The target was a bacterial cyclic nucleotide-binding domain-containing protein. The site lay where its strands and loops met neighbouring helices, and mixed charged side chains with hydrophobic ones.

Target sequence: MASTKAQLNSLKNVPLFSACSKRDLERVAKATDEITMTAGSIVIDQGDMGREAFIILKGEVTIKRNNRQIATLSDGDVVGELSLLDHGPRTASVTCATDCTLLVIDHRRFINVLDEVPSIAHKLMGSLAARIRIMDRTYTG

Starting nanobody (VHH): QLQLVESGGGLVQAGGSMRLSCAASRNIEGYVVGWHRQAPGKQRELVAKIYGDDPYYADSVKGRFTISRDNTKNTVYLQMNSLKVEDTAVYYCAAVDEFSSRVYWGQGTQVTVSS

No affinity was measured and no structure solved; all outcomes and contacts here were predictions. Each variant was built on the baseline, the best design up to that point. Numbering ran sequentially along each chain, following no antibody scheme.

## Variant 1: positions 57 and 101

Swapping in Tyr57→Lys in CDR2 and Ser101→His in CDR3 left the nanobody a weaker predicted binder. Neither it nor the starting design could be placed reliably on the target, so no contacts explained the difference.

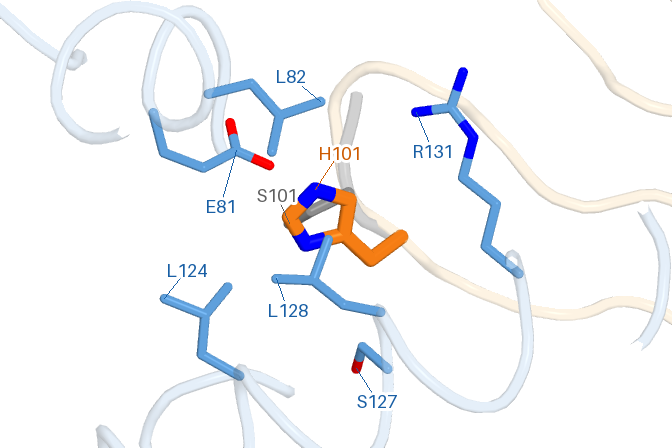
Ser101→His near target Glu81, Leu82 and Leu128, with the old side chain gray, the new one orange and target residues blue. Here and below, any dashes link polar atoms that lie close in one sampled model; the text follows the consensus of the predictions, so the two can differ.

## Variant 2: positions 32 and 102

With Val32→Tyr in CDR1 and Arg102→Gln in CDR3, the nanobody looked like an improvement in predicted binding. A credible pose emerged, with Tyr32 against target Met135 and Gln102 against target Pro15. Aromatic rings pair well with methionine, but neither substitution was tested alone. Both entered the baseline.

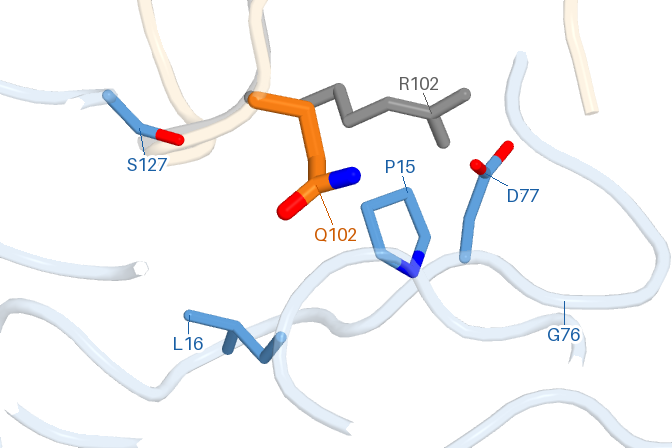
Arg102→Gln near target Pro15, Leu16 and Asp77.

## Variant 3: positions 26 and 56

Against the baseline, Arg26→Asn with Tyr56→Glu lost heavily on predicted affinity. In CDR1, Arg26 had formed a salt bridge with target Asp77 and hydrogen bonds to Ser74 and the Thr72 backbone, while Tyr56 in CDR2 had only grazed target Arg137. The variant had no reliable pose. Short, neutral asparagine could not keep the salt bridge, though its share of the loss was unknown.

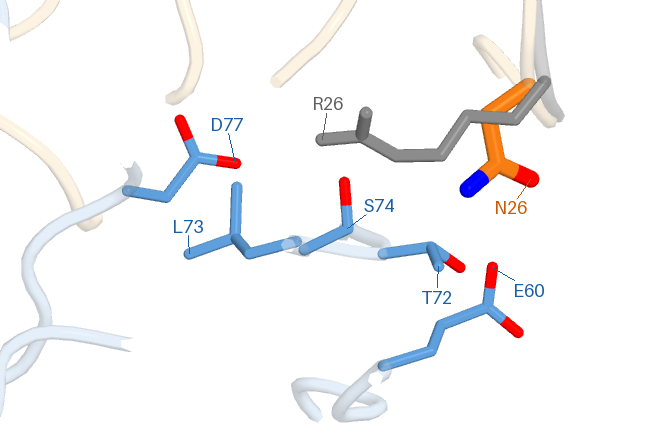
Arg26→Asn overlaid on the earlier pose, near target Thr72, Ser74 and Asp77.

## Variant 4: positions 26 and 54

Modelled binding after Arg26→Lys and Asp54→Asn moved neither up nor down appreciably. Lys26 kept only the hydrogen bond to the target's Thr72 backbone, and position 54 made no lasting contact in either form. A new hydrogen bond from binder Gln102 to target Asp77 may have offset the lost salt bridge. The baseline stood.

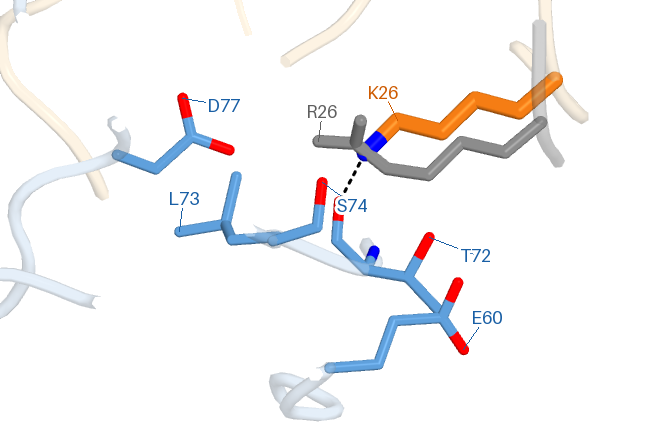
Arg26→Lys near target Glu60, Thr72 and Asp77.

## Variant 5: positions 99, 100 and 101

Introducing Phe99→Gly, Ser100→Asn and Ser101→Thr into CDR3 gave a far weaker predicted binder, with no dependable pose. Phe99 had rested among target Ile63, Val79, Ala92 and Val94, the Ser100 backbone had bonded to target Arg131, and Ser101 to target Glu81. Loss of the ring's hydrophobic packing was a plausible but unisolated cause.

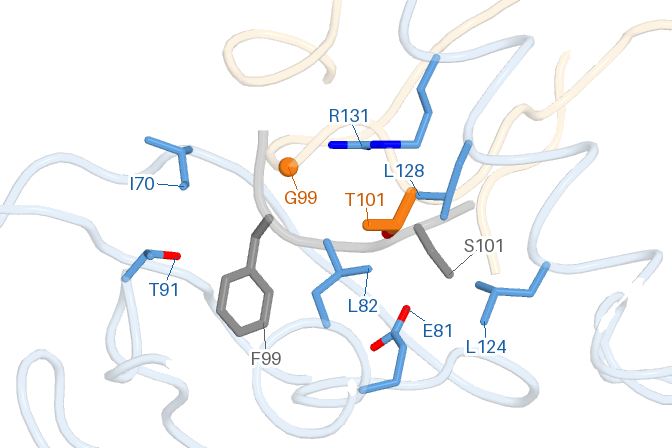
Phe99→Gly and Ser101→Thr overlaid on the earlier pose, near target Ile70, Glu81 and Leu82.

## Variant 6: positions 97, 100 and 101

The combination of Asp97→Val, Ser100→Asn and Ser101→Thr looked like a step forward in predicted binding. Thr101 kept serine's hydrogen bonds to target Glu81 and, with its extra methyl group, extended its packing beyond target Leu82 to Leu124 and Leu128. Positions 97 and 100 retained their backbone bonds to target Arg131.

Better packing, or removal of the charge at 97, may have outweighed contacts lost by binder Lys49 and Val103. All three substitutions were kept. Since two were shared with variant 5, that loss now pointed to Gly99, at least alongside Asp97.

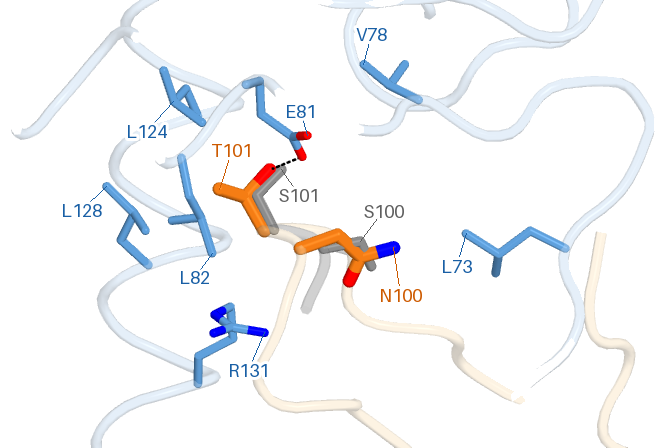
Ser101→Thr and Ser100→Asn near target Glu81, Leu124, Leu128 and Arg131.

## Variant 7: positions 26 and 56

Arg26→Thr with Tyr56→Glu roughly tied the baseline on predicted affinity and was not retained. Arg26 had by now paired with target Glu60; threonine gave up that salt bridge and only brushed target Thr72. Position 56 traded target Thr140 for Arg137. Either the bridge mattered little or the new contact compensated.

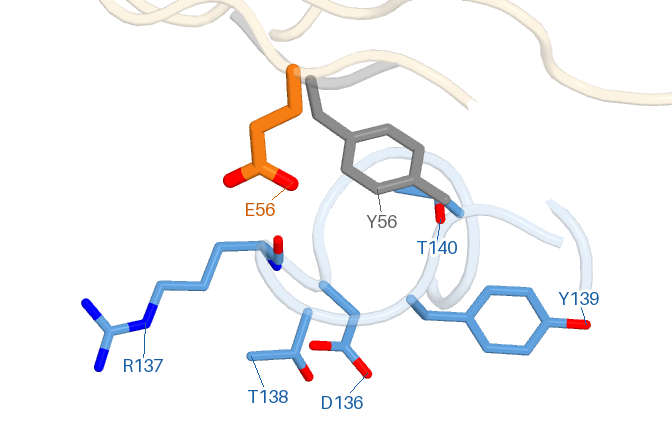
Tyr56→Glu near target Arg137 and Thr140.

## Variant 8: positions 32, 99 and 100

Computed binding after Tyr32→Gln, Phe99→Ile and Asn100→Phe moved sharply downward, and the pose became uncertain. Tyr32 had covered target Met135, and Phe99 had lain against target Ile63, Ile70, Ala71 and Leu73. Removing those rings may have cost packing, while a bulky Phe100 may have crowded the spot where the loop's backbone bonded to target Arg131.

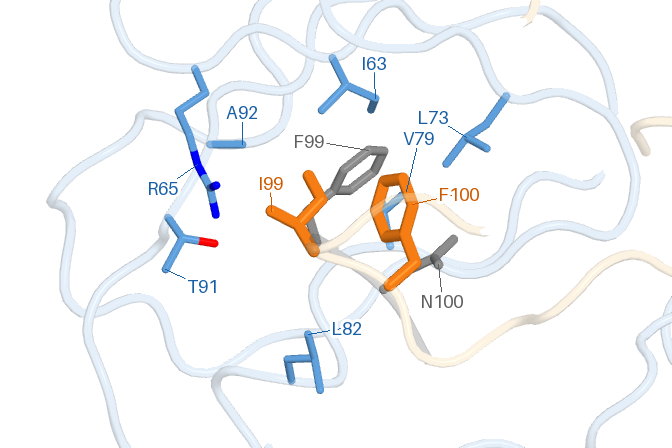
Phe99→Ile and Asn100→Phe near target Ile63, Leu73 and Val79.

## Variant 9: position 96

Val96→Thr alone left the nanobody a much weaker predicted binder that could no longer be placed reliably. Val96 had nestled against Arg131, Ile134 and Met135 on a target helix. Threonine has nearly valine's shape but replaces a methyl with a hydroxyl, so the likely penalty was burying a polar group against nonpolar surface.

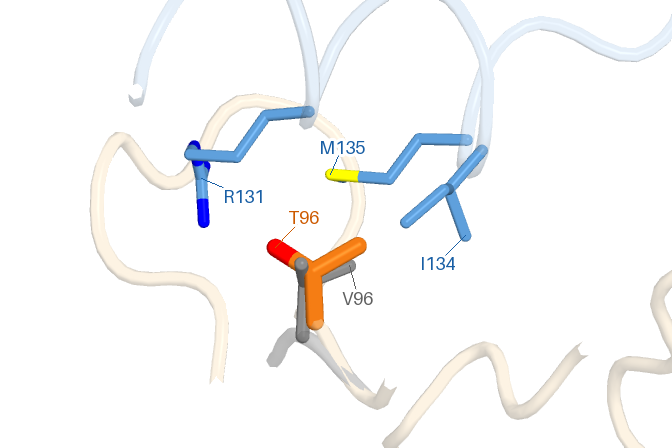
Val96→Thr overlaid on the earlier pose, near target Arg131, Ile134 and Met135.

## Variant 10: positions 98, 103 and 104

Glu98→Arg, Val103→Lys and Tyr104→Asn together looked like a long step backward in predicted binding. Glu98 had formed a salt bridge with target Arg65, Val103 had touched target Ser127, and Tyr104 had hydrogen-bonded to target Asp77. No convincing pose remained. New positive charges near target Arg65 and Arg131 were plausibly repelled, though losing the tyrosine could also have mattered.

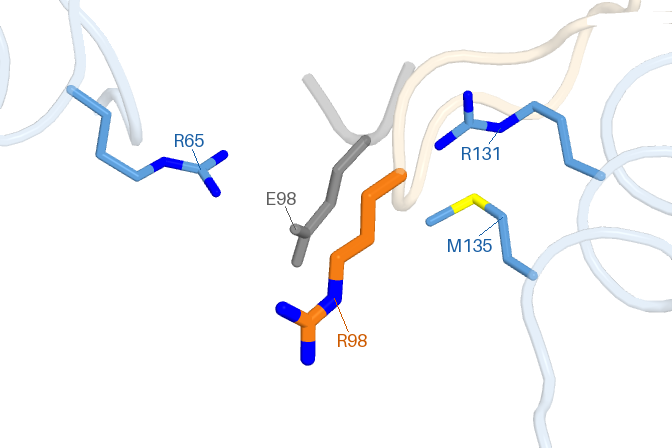
Glu98→Arg overlaid on the earlier pose, near target Arg65, Arg131 and Met135.

## Variant 11: positions 101 and 103

Against the baseline, Thr101→Leu with Val103→Phe lost by a wide margin on predicted affinity. Leu101 still met the target's leucines but had no hydroxyl to offer Glu81. Phe103 contacted target Ala130, Arg131 and Ile134 instead of Ser127, and CDR1 contacts shifted too. Added hydrophobic bulk apparently could not repay the lost hydrogen bond, or itself displaced the loop.

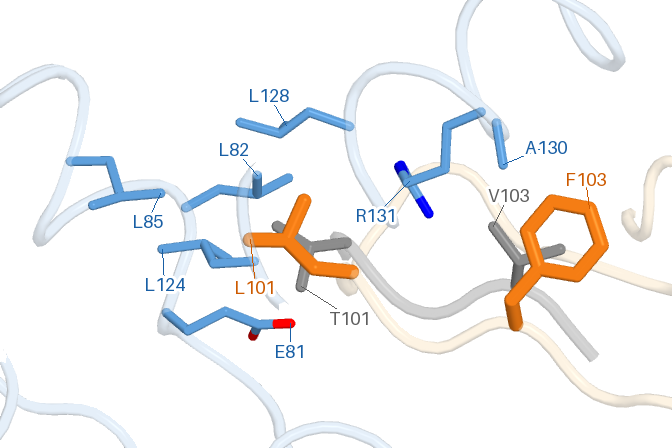
Thr101→Leu and Val103→Phe near target Glu81, Leu128, Ala130 and Arg131.

## Variant 12: positions 56 and 99

Modelled binding after Tyr56→Asp and Phe99→Gly moved upward, and both were carried forward. Asp56 touched target Thr140 as tyrosine had. Gly99 surrendered the ring's packing and merely skimmed target Thr91, but its neighbours gained: Val97 met target Ala71, Asn100 bonded to the target's Val78 backbone, and the Thr101 backbone to target Ser127.

Glycine's flexibility may have let CDR3 settle differently. It had been part of a large loss in variant 5, where Asp97 and Tyr56 were still present, so its value seemed to depend on context.

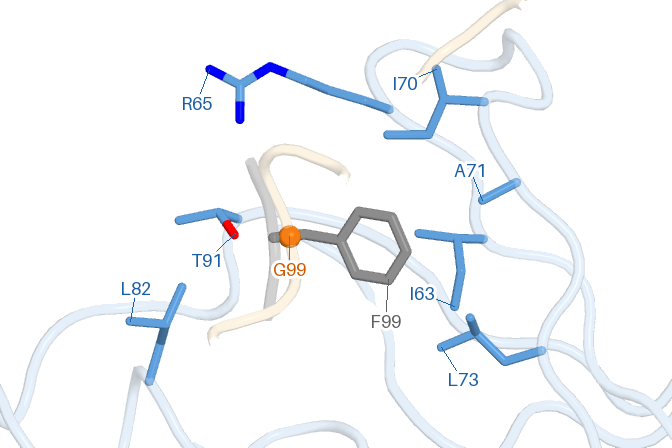
Phe99→Gly near target Ile63, Ile70, Leu73 and Thr91.

## Variant 13: positions 30 and 103

Swapping in Gly30→Ala and Val103→Thr gave an about equally good predicted binder. Ala30 reached target Ile70, and Thr103 added hydrogen bonds to target Ser127, but binder Arg26 and Glu98 lost contacts. Gains and losses apparently cancelled, and the baseline stood.

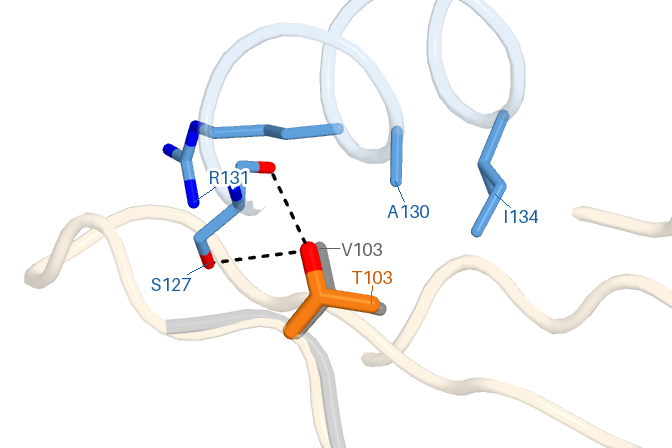
Val103→Thr near target Ser127, Ala130 and Arg131.

## Variant 14: position 100

Asn100→Ser looked like a step backward in predicted binding. Serine preserved the hydrogen bonds to target Val78 and Arg131, so local contacts did not explain the decline. It may have arisen elsewhere: despite some gains, binder Arg26 lost target Ser74, and binder Glu98 lost target Arg131 and Met135.

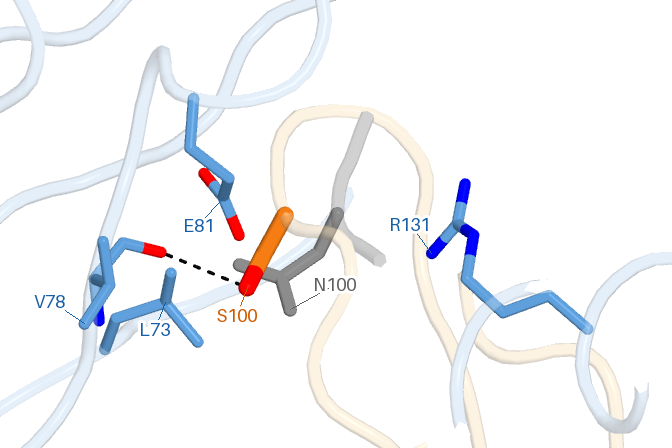
Asn100→Ser near target Val78, Glu81 and Arg131.

## Variant 15: position 100

Against the baseline, Asn100→Thr won on predicted affinity and was kept. Threonine preserved both hydrogen bonds, added one to target Glu81 and leaned against target Leu73. Serine had also offered a hydroxyl, so the methyl branch probably made the difference, supplying packing and orienting that hydroxyl. Nearby, binder Glu98 lost its bonds to target Arg65 and Arg131 but gained one to Thr91.

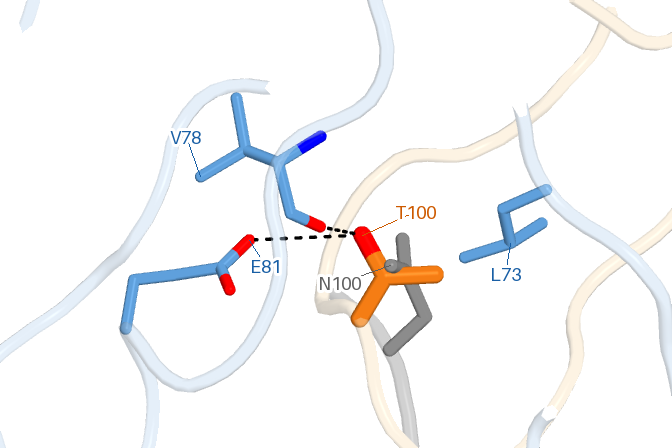
Asn100→Thr near target Leu73, Val78 and Glu81.

## Variant 16: positions 26 and 30

Computed binding after Arg26→Asn and Gly30→Gln stayed about level, and neither was adopted. Asn26 lost the salt bridge to target Glu60 and the bond to Thr72, while Gln30 met target Ile70 and binder Glu98 regained its bridge to target Arg65. Asn26 was thus tolerated here, suggesting that the loss in variant 3 depended on its partner substitution or the earlier interface.

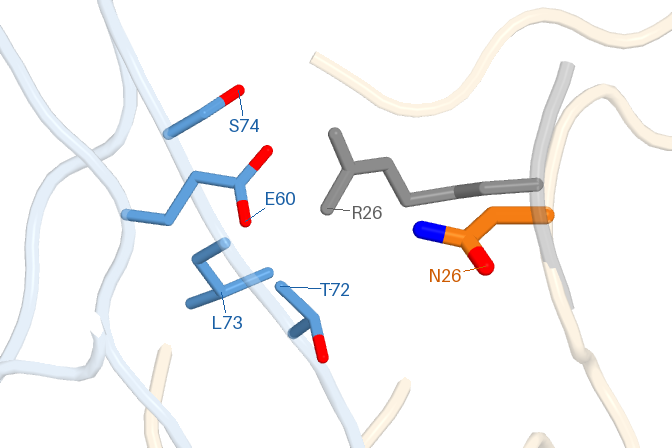
Arg26→Asn near target Glu60, Thr72 and Ser74.

## The resulting design

Variant 15 was the best overall, with a confidently modelled interface and far better predicted binding than the start. It carried Val32→Tyr, Tyr56→Asp, Asp97→Val, Phe99→Gly, Ser100→Thr, Ser101→Thr and Arg102→Gln.

Final sequence: QLQLVESGGGLVQAGGSMRLSCAASRNIEGYYVGWHRQAPGKQRELVAKIYGDDPDYADSVKGRFTISRDNTKNTVYLQMNSLKVEDTAVYYCAAVVEGTTQVYWGQGTQVTVSS

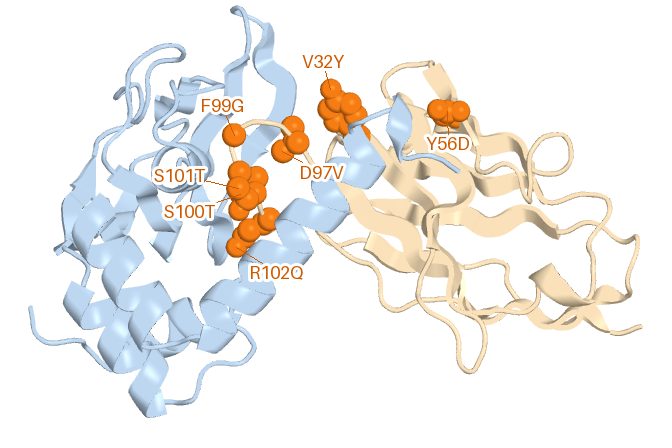
The final complex, with the target pale blue, the binder pale orange and side chains differing from the start as orange spheres.

The predictions favored an interface carried by CDR3. The clearest preferences were nonpolar Val96 against target Ile134 and Met135, and Thr100, which combined packing on target Leu73 with a hydrogen bond to Glu81. Thr101 similarly served both that glutamate and the target's leucines, though it, like Val97, Gly99, Gln102 and Tyr32, was tested only in combination. In the final model, Gly99 bonded backbone to backbone with target Gly80, polar Gln102 and Tyr104 engaged target Asp77, and aromatic Tyr32 covered target Met135. Binder positions 26, 30, 54 and 56 were usually more forgiving.

The predictions disfavored a hydroxyl at binder position 96, and combinations that put bulky side chains at 100, 101 and 103, positive charges at 98 and 103, or Gly99 alongside Asp97. Overall, they favored a compact loop with small hydroxyl-bearing side chains at target Glu81 and nonpolar surface against target Ile134 and Met135.